**Biochemist:** A glutamate juts from a helix, beside a patch of valines, on our target, a LisH domain-containing protein from Nitrososphaera. The binder is a nanobody, numbered sequentially rather than by an antibody scheme.

Target: MEQDELIGGSSLRAGLSRSRDVLGDEVMQVIFRYLERSGFRFSSDTKYPVSRVSMAIRDVLGDYGTDIIMKNLIHEVDNT

Starting design: QVQLVESGGALVQPGGSLRLSCAASGFTVSDANMRWYRQAPGKEREWVAGIYPILDLTSYEDSVEGRFTISRDDARNTVYLQMNSLKPEDTAVYYCTKGKSKYLLFGSGEYWGQGTQVTVSS

Predicted complex (target, then binder):
Amino acid sequence: MEQDELIGGSSLRAGLSRSRDVLGDEVMQVIFRYLERSGFRFSSDTKYPVSRVSMAIRDVLGDYGTDIIMKNLIHEVDNT
Amino acid sequence: QVQLVESGGALVQPGGSLRLSCAASGFTVSDANMRWYRQAPGKEREWVAGIYPILDLTSYEDSVEGRFTISRDDARNTVYLQMNSLKPEDTAVYYCTKGKSKYLLFGSGEYWGQGTQVTVSS
């Protein structure tokens, strides 16, 4: 159920930005650029399946890094 | 045996340009995440630029974006850093690094060269 939930583009940006301390500026920049090239927009009027976001982040971080970041994303959505 | 040899560092005036080279052996640069770092005296080593062939991306630290360009020449197995509009604050030893894996994990690269000195001064 949560794997198929939607996340808004602005919530995606906020959740990724919360991970800056863990990832650092280089990796954050690469993730944002890769997601944009992959068709993601970070506006309030966009929504994406959490599973689609997870797949794209996996190309950058692999399984372990993705699991860490997705916990931060889901926490951000649940708390807003 | 992985080896990285940086060259091209020099003394230049502000506004000048330099091209740094990182000659690699023991691996193919097109299969690796490659980065430039720099370290000024008394400061921590900082990331400058990265090239990520599998993702087909490049990235830059904010203060150098628009002035520096990272590239590679696969035939020469070499990574370059073209530095334009140089400023005194760009003065540092520049290092080329190779990452541990194809994924961008936390931390610095696994292999480092000995560095090349860039000095920007009147």

How do they meet?

**Structural biologist:** Every structure and outcome here is a computed prediction, untested by experiment. That glutamate, target E26, meets binder R35, W47 and Y52. The binder's CDR2 loop lies along target Q29, R33, Y34 and R37, while CDR3 covers the patch around target V60.

**Biochemist:** What does R35H+F106S do?

**Structural biologist:** It is predicted to be severely damaging, leaving no reliable pose. R35 in CDR1 forms a salt bridge with target E26, and F106 in CDR3 rests on target V22 and L23. Histidine is shorter and mostly uncharged, and serine offers little hydrophobic surface, so either edit could be responsible.

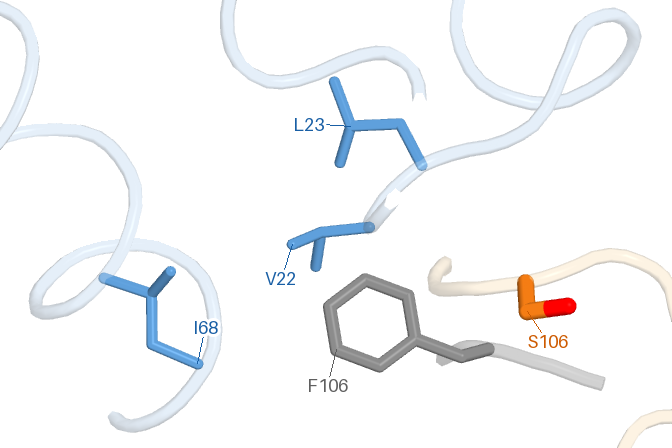
F106S near target V22, L23 and I68, with the old side chain gray, the new one orange and target residues blue. The close-ups each come from a single predicted structure, whose polar contacts are dashed; the text goes by what most predictions agree on, which may be fewer bonds.

**Biochemist:** And L55I+D56E, in CDR2?

**Structural biologist:** The pair is computed to be strongly unfavorable, with no dependable placement. L55 touches target Y34, D59 and V60, while D56 holds target R37 by a salt bridge and a backbone hydrogen bond. Both edits conserve chemistry, so branching or reach may matter.

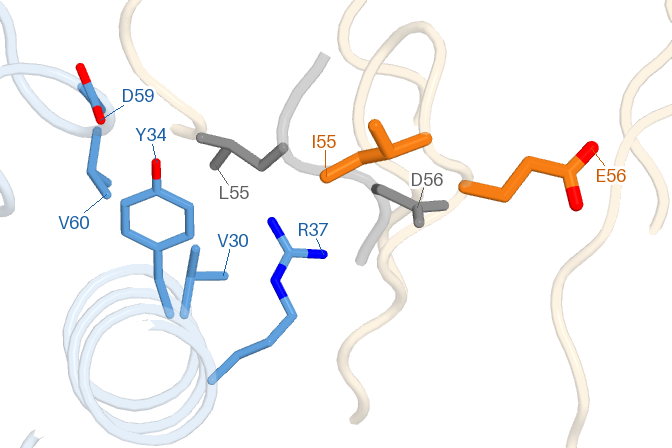
L55I+D56E laid onto the earlier pose, near target Y34, R37 and V60.

**Biochemist:** What about S59D?

**Structural biologist:** It is predicted to be highly damaging. S59 in CDR2 sits against target Q29, and the variant has no convincing pose. An acid so near target E26 may be repelled.

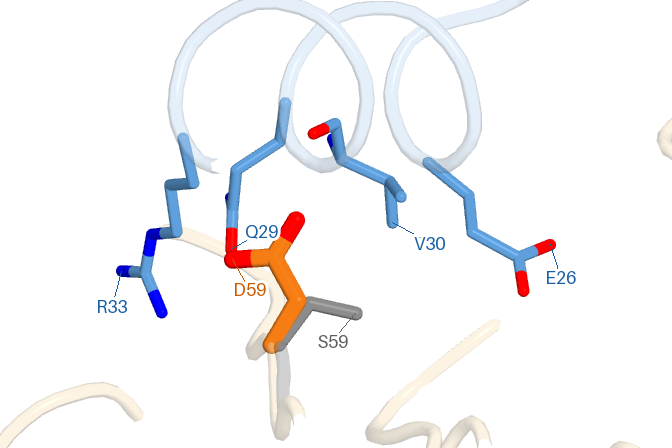
S59D laid onto the earlier pose, near target E26 and Q29.

**Biochemist:** How does L57V+S59A fare?

**Structural biologist:** It is computed to be favorable and becomes the running best. V57 keeps leucine's contacts with target R33 and Y34 and adds R37, which binder D56 now also leans against. A59 touches target V30 as well as Q29. Compact nonpolar groups may fit this helix better, though neither edit is isolated.

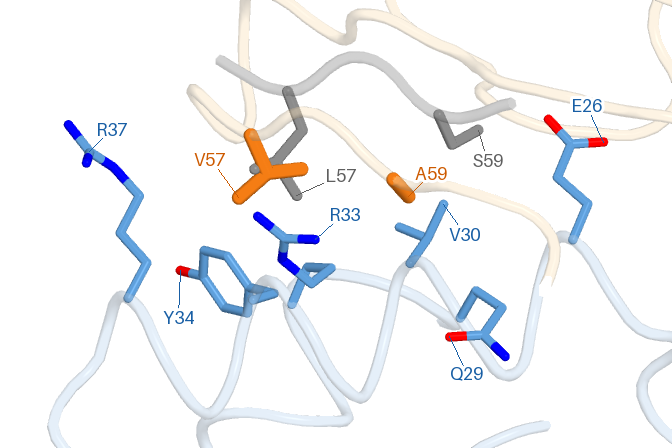
L57V+S59A beside target Q29, V30, R33, Y34 and R37.

**Biochemist:** What happens with Y52H?

**Structural biologist:** It is predicted to be very damaging. Like tyrosine, histidine at this CDR2 position hydrogen-bonds to target E26 and touches V30. However, the pose shifts: CDR2 gains some contacts, while framework W47 leaves target D25 and Q29. The longer tyrosine may set a better spacing.

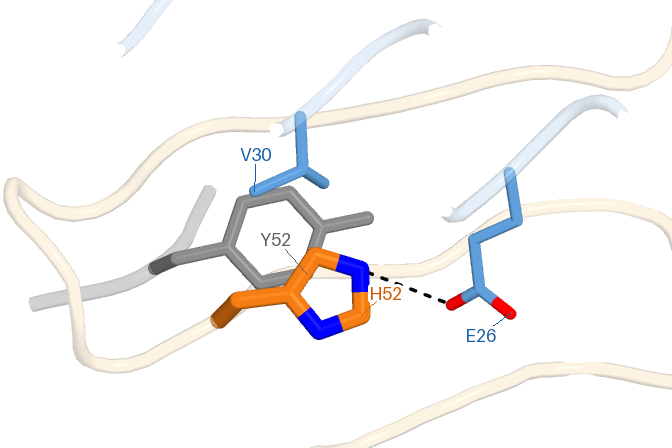
Y52H beside target E26 and V30.

**Biochemist:** And L55V?

**Structural biologist:** It is predicted to be tolerated, without gain, so leucine stays. Valine keeps target Y34 and trades target V60 for D59. This suggests that branching alone does not explain the L55I+D56E result.

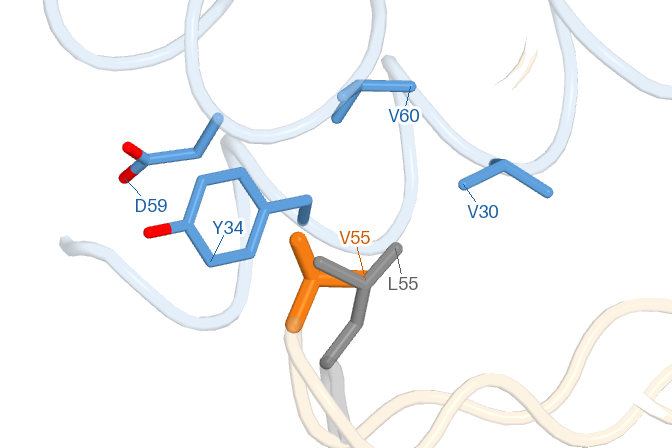
L55V beside target Y34, D59 and V60.

**Biochemist:** What comes of D56Y+A59N?

**Structural biologist:** That variant is computed to be strongly unfavorable. Y56 keeps the backbone hydrogen bond to target R37 but loses the salt bridge. N59 exchanges target V30 for R33 and hydrogen-bonds to the target E26 backbone, and the pose moves. Lost charge or added bulk may outweigh the new bonding.

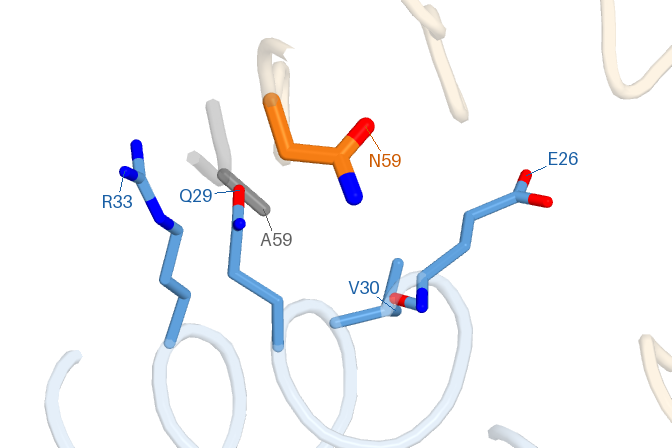
A59N among target E26, Q29, V30 and R33.

**Biochemist:** And V57E+F106Y?

**Structural biologist:** It is predicted to be severely damaging, and no clear pose emerges. V57 lies against target R33, Y34 and R37, and F106 currently against target E26, V27 and V30. Both edits add polarity that may be costly to bury, even with arginines nearby.

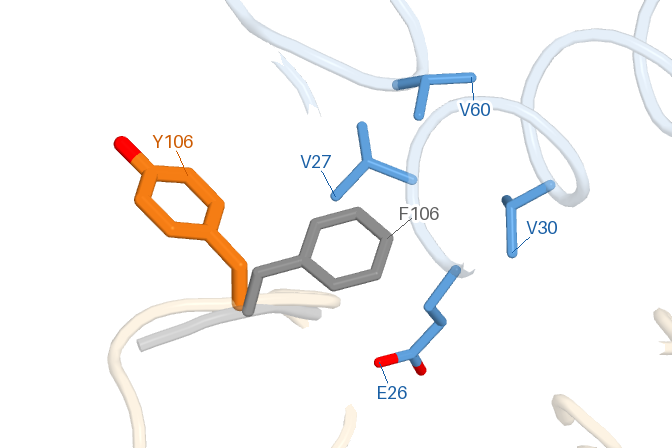
F106Y laid onto the earlier pose, near target E26, V27 and V30.

**Biochemist:** What does D56G do?

**Structural biologist:** It is computed to be highly unfavorable, with no trustworthy pose. Glycine cannot supply aspartate's salt bridge or side-chain packing with target R37, on which this version of the loop appears to depend.

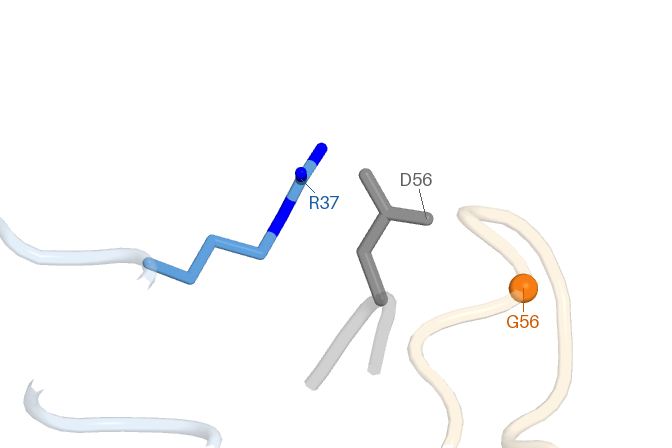
D56G laid onto the earlier pose, beside target R37.

**Biochemist:** How about P53R, in CDR2?

**Structural biologist:** It is predicted to be advantageous and is carried forward. Proline has no steady target contact, whereas arginine reaches the backbone of target D59 with a hydrogen bond. The pose shifts, bringing binder I54 onto target Y34 and V60, while D56 stops packing against target R37. The new bond, the freer backbone or both may help.

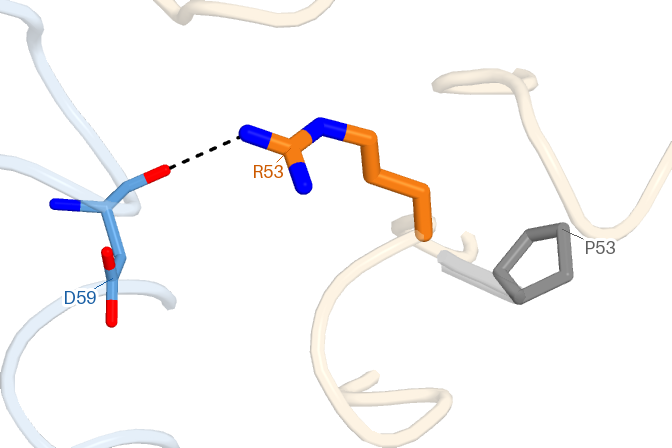
P53R beside target D59.

**Biochemist:** And I54V+D56G?

**Structural biologist:** This pair is computed to be favorable and joins the running best. V54 retains target Y34 and V60 and adds D59, while G56 only grazes target R37. After P53R, D56 offers that arginine just a backbone hydrogen bond, which may be why the acid is now dispensable. I54V could also be compensating.

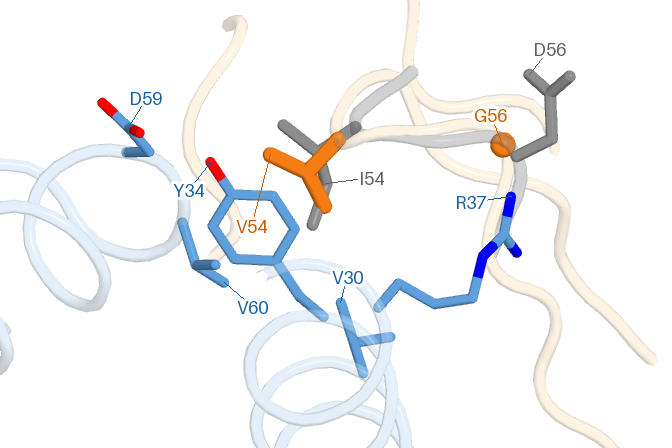
I54V+D56G near target Y34, R37, D59 and V60.

**Biochemist:** What about R53L+L104F?

**Structural biologist:** It is predicted to be very damaging. L53 loses the hydrogen bond to target D59. In CDR3, F104 keeps leucine's contacts with target V27, V30 and V60 and adds E26, but binder Y103 loses target V60. The missing bond or crowding by the ring could explain it.

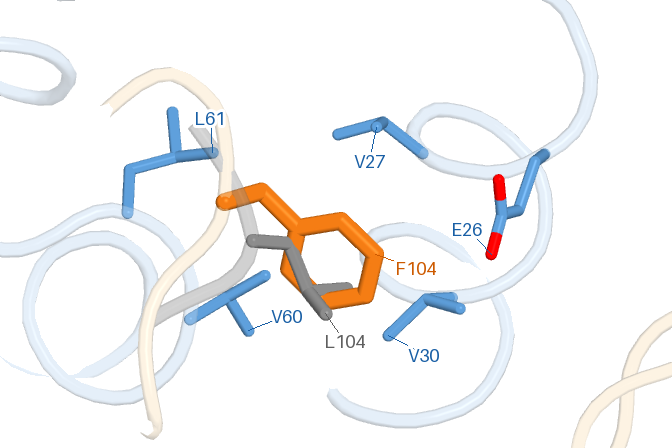
L104F among target E26, V27, V30 and V60.

**Biochemist:** How does R53Y+Y103H compare?

**Structural biologist:** It is computed to be neutral and is not kept. Both positions lose target D59, though H103 in CDR3 still covers target V60, L61 and G62. Arginine's hydrogen bond therefore seems inessential, and removing proline may account for part of the P53R gain.

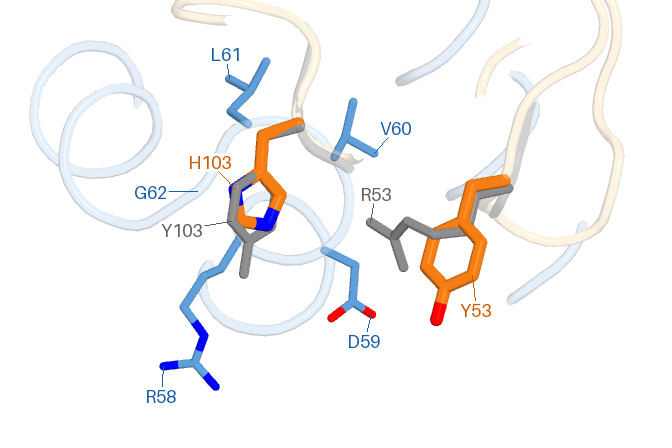
R53Y+Y103H beside target D59, V60, L61 and G62.

**Biochemist:** And F106W?

**Structural biologist:** It is predicted to be tolerated, leaving the running best unchanged. F106 now rests on target Y64 and I68. Tryptophan touches target V22, L23, G65 and I68 and hydrogen-bonds to the V22 backbone, but binder L105 loses target L23, perhaps cancelling the benefit.

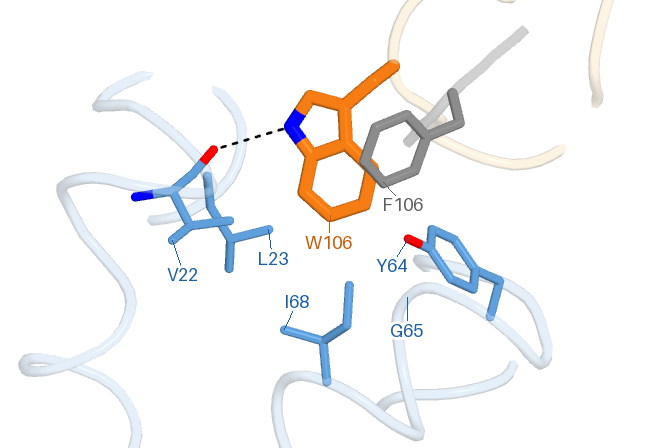
F106W among target V22, L23, Y64 and I68.

**Biochemist:** What does V57I+L105G do?

**Structural biologist:** The variant is computed to be neutral and is set aside. Isoleucine matches valine's contacts with target V30, R33 and Y34. G105 in CDR3 gives up target L23 and merely brushes V27, but binder F106 picks up target V22 and L23, possibly filling in.

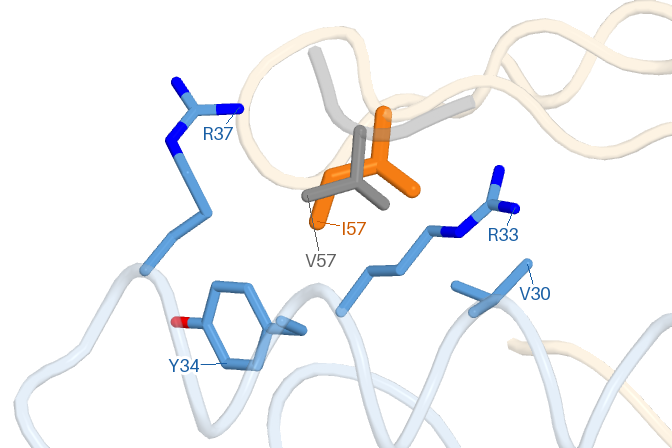
V57I beside target V30, R33 and Y34.

**Biochemist:** And Y103F+F106I?

**Structural biologist:** Together they are predicted to be tolerated, though neither is retained. F103 covers target D59 through G62 just as tyrosine does, so the hydroxyl looks unnecessary. I106 keeps target Y64 and lets go of I68.

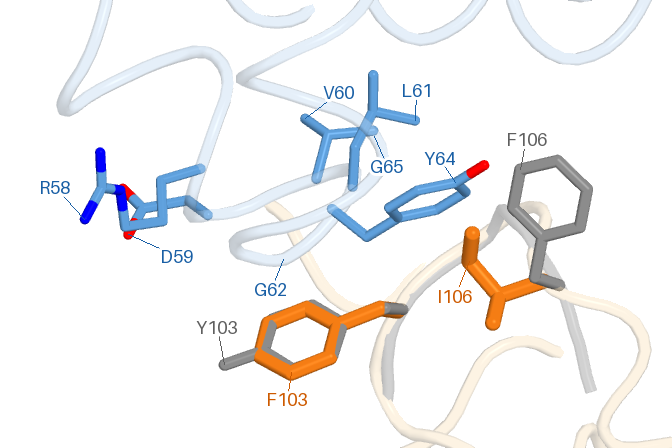
Y103F+F106I near target D59, V60, G62 and Y64.

**Biochemist:** What happens with A59K?

**Structural biologist:** It is computed to be strongly unfavorable, without a credible pose. Alanine sits against target Q29, where lysine probably lacks room. Variants carrying aspartate or asparagine here also fare badly, which points to size more than to the sign of the charge.

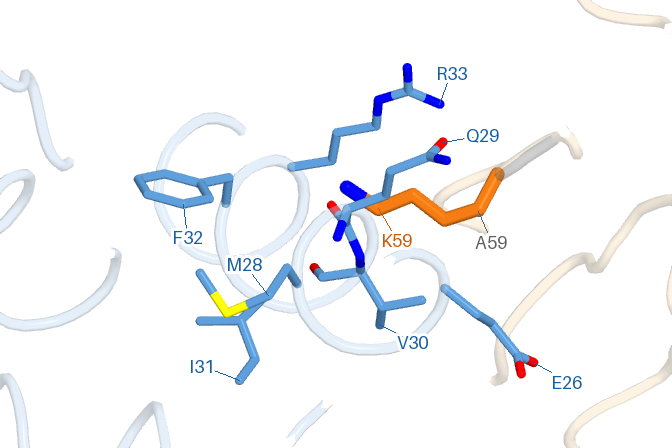
A59K laid onto the earlier pose, near target Q29, V30 and R33.

**Biochemist:** How about L55D+L105G?

**Structural biologist:** It is predicted to be severely damaging, and its placement is uncertain. L55 lies against target Y34 and R37, and L105 against target L23. Since L105G is tolerated alongside V57I, the likelier cause is a charge replacing the hydrophobic contact at 55.

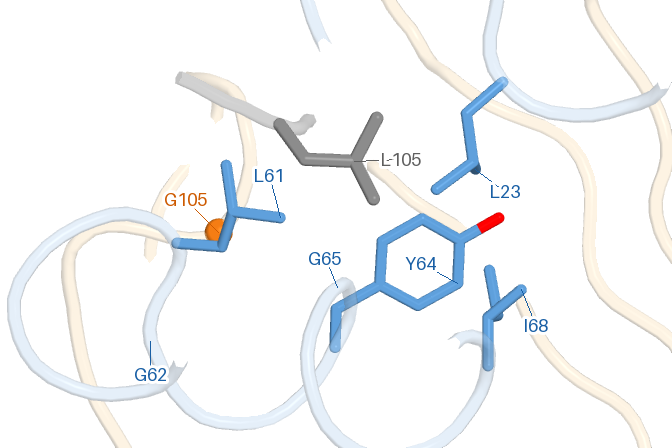
L105G near target L23, L61 and Y64.

**Biochemist:** And Y103W?

**Structural biologist:** It is computed to be neutral, so tyrosine stays. Tryptophan keeps target D59, L61 and G62 but loses V60, while binder L105 gains target L61. This stretch seems to accept rings of different sizes.

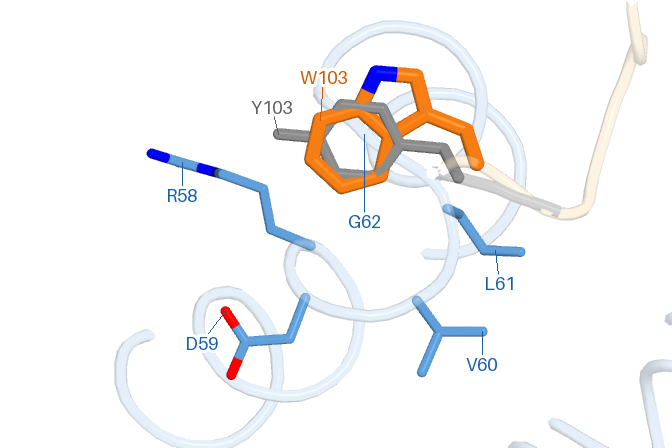
Y103W beside target D59, V60, L61 and G62.

**Biochemist:** Which design is best overall?

**Structural biologist:** The one carrying P53R+I54V+D56G+L57V+S59A, all in CDR2. It is computed to be far more favorable than the start, with a confidently predicted interface.

Final design: QVQLVESGGALVQPGGSLRLSCAASGFTVSDANMRWYRQAPGKEREWVAGIYRVLGVTAYEDSVEGRFTISRDDARNTVYLQMNSLKPEDTAVYYCTKGKSKYLLFGSGEYWGQGTQVTVSS

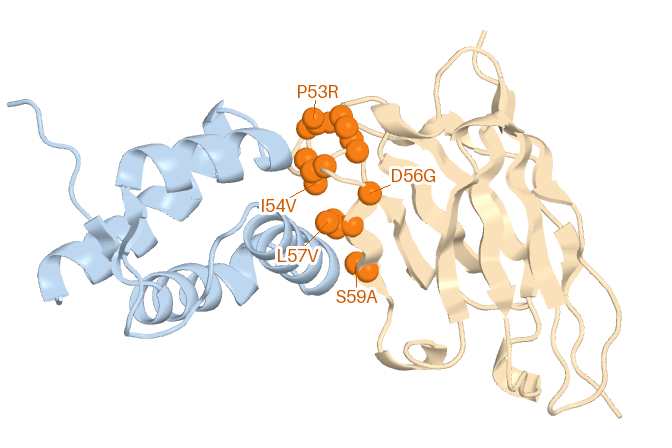
The final complex, with the target pale blue, the binder pale orange and side chains that differ from the start as orange spheres.

**Biochemist:** So what does this target want from a binder?

**Structural biologist:** The predictions favor polar partners for target E26, surrounded by close nonpolar packing. Binder R35 supplies the salt bridge and Y52 the hydrogen bond, with histidine a poor substitute at 52. Binder L104 sits on target V27, V30 and V60 and pairs its backbone with that of V60. Binder T58 and Y60 add backbone hydrogen bonds to target R33 and Q29, and framework E65 forms a salt bridge with that arginine.

In CDR2, they favor modest aliphatic side chains at 54, 55 and 57 around target Y34, a very small one at 59, and arginine over proline at 53. In CDR3, position 103 accepts various aromatic rings and 106 various large hydrophobic groups.

They disfavor bulk or charge at binder position 59 and, on the weaker evidence of paired edits, acids at 55 or 57, a larger residue at 104 and added polarity at 106. Position 56 depends on its neighbors: aspartate is favored while it forms a salt bridge with target R37, and glycine is accepted once 53 and 54 have changed.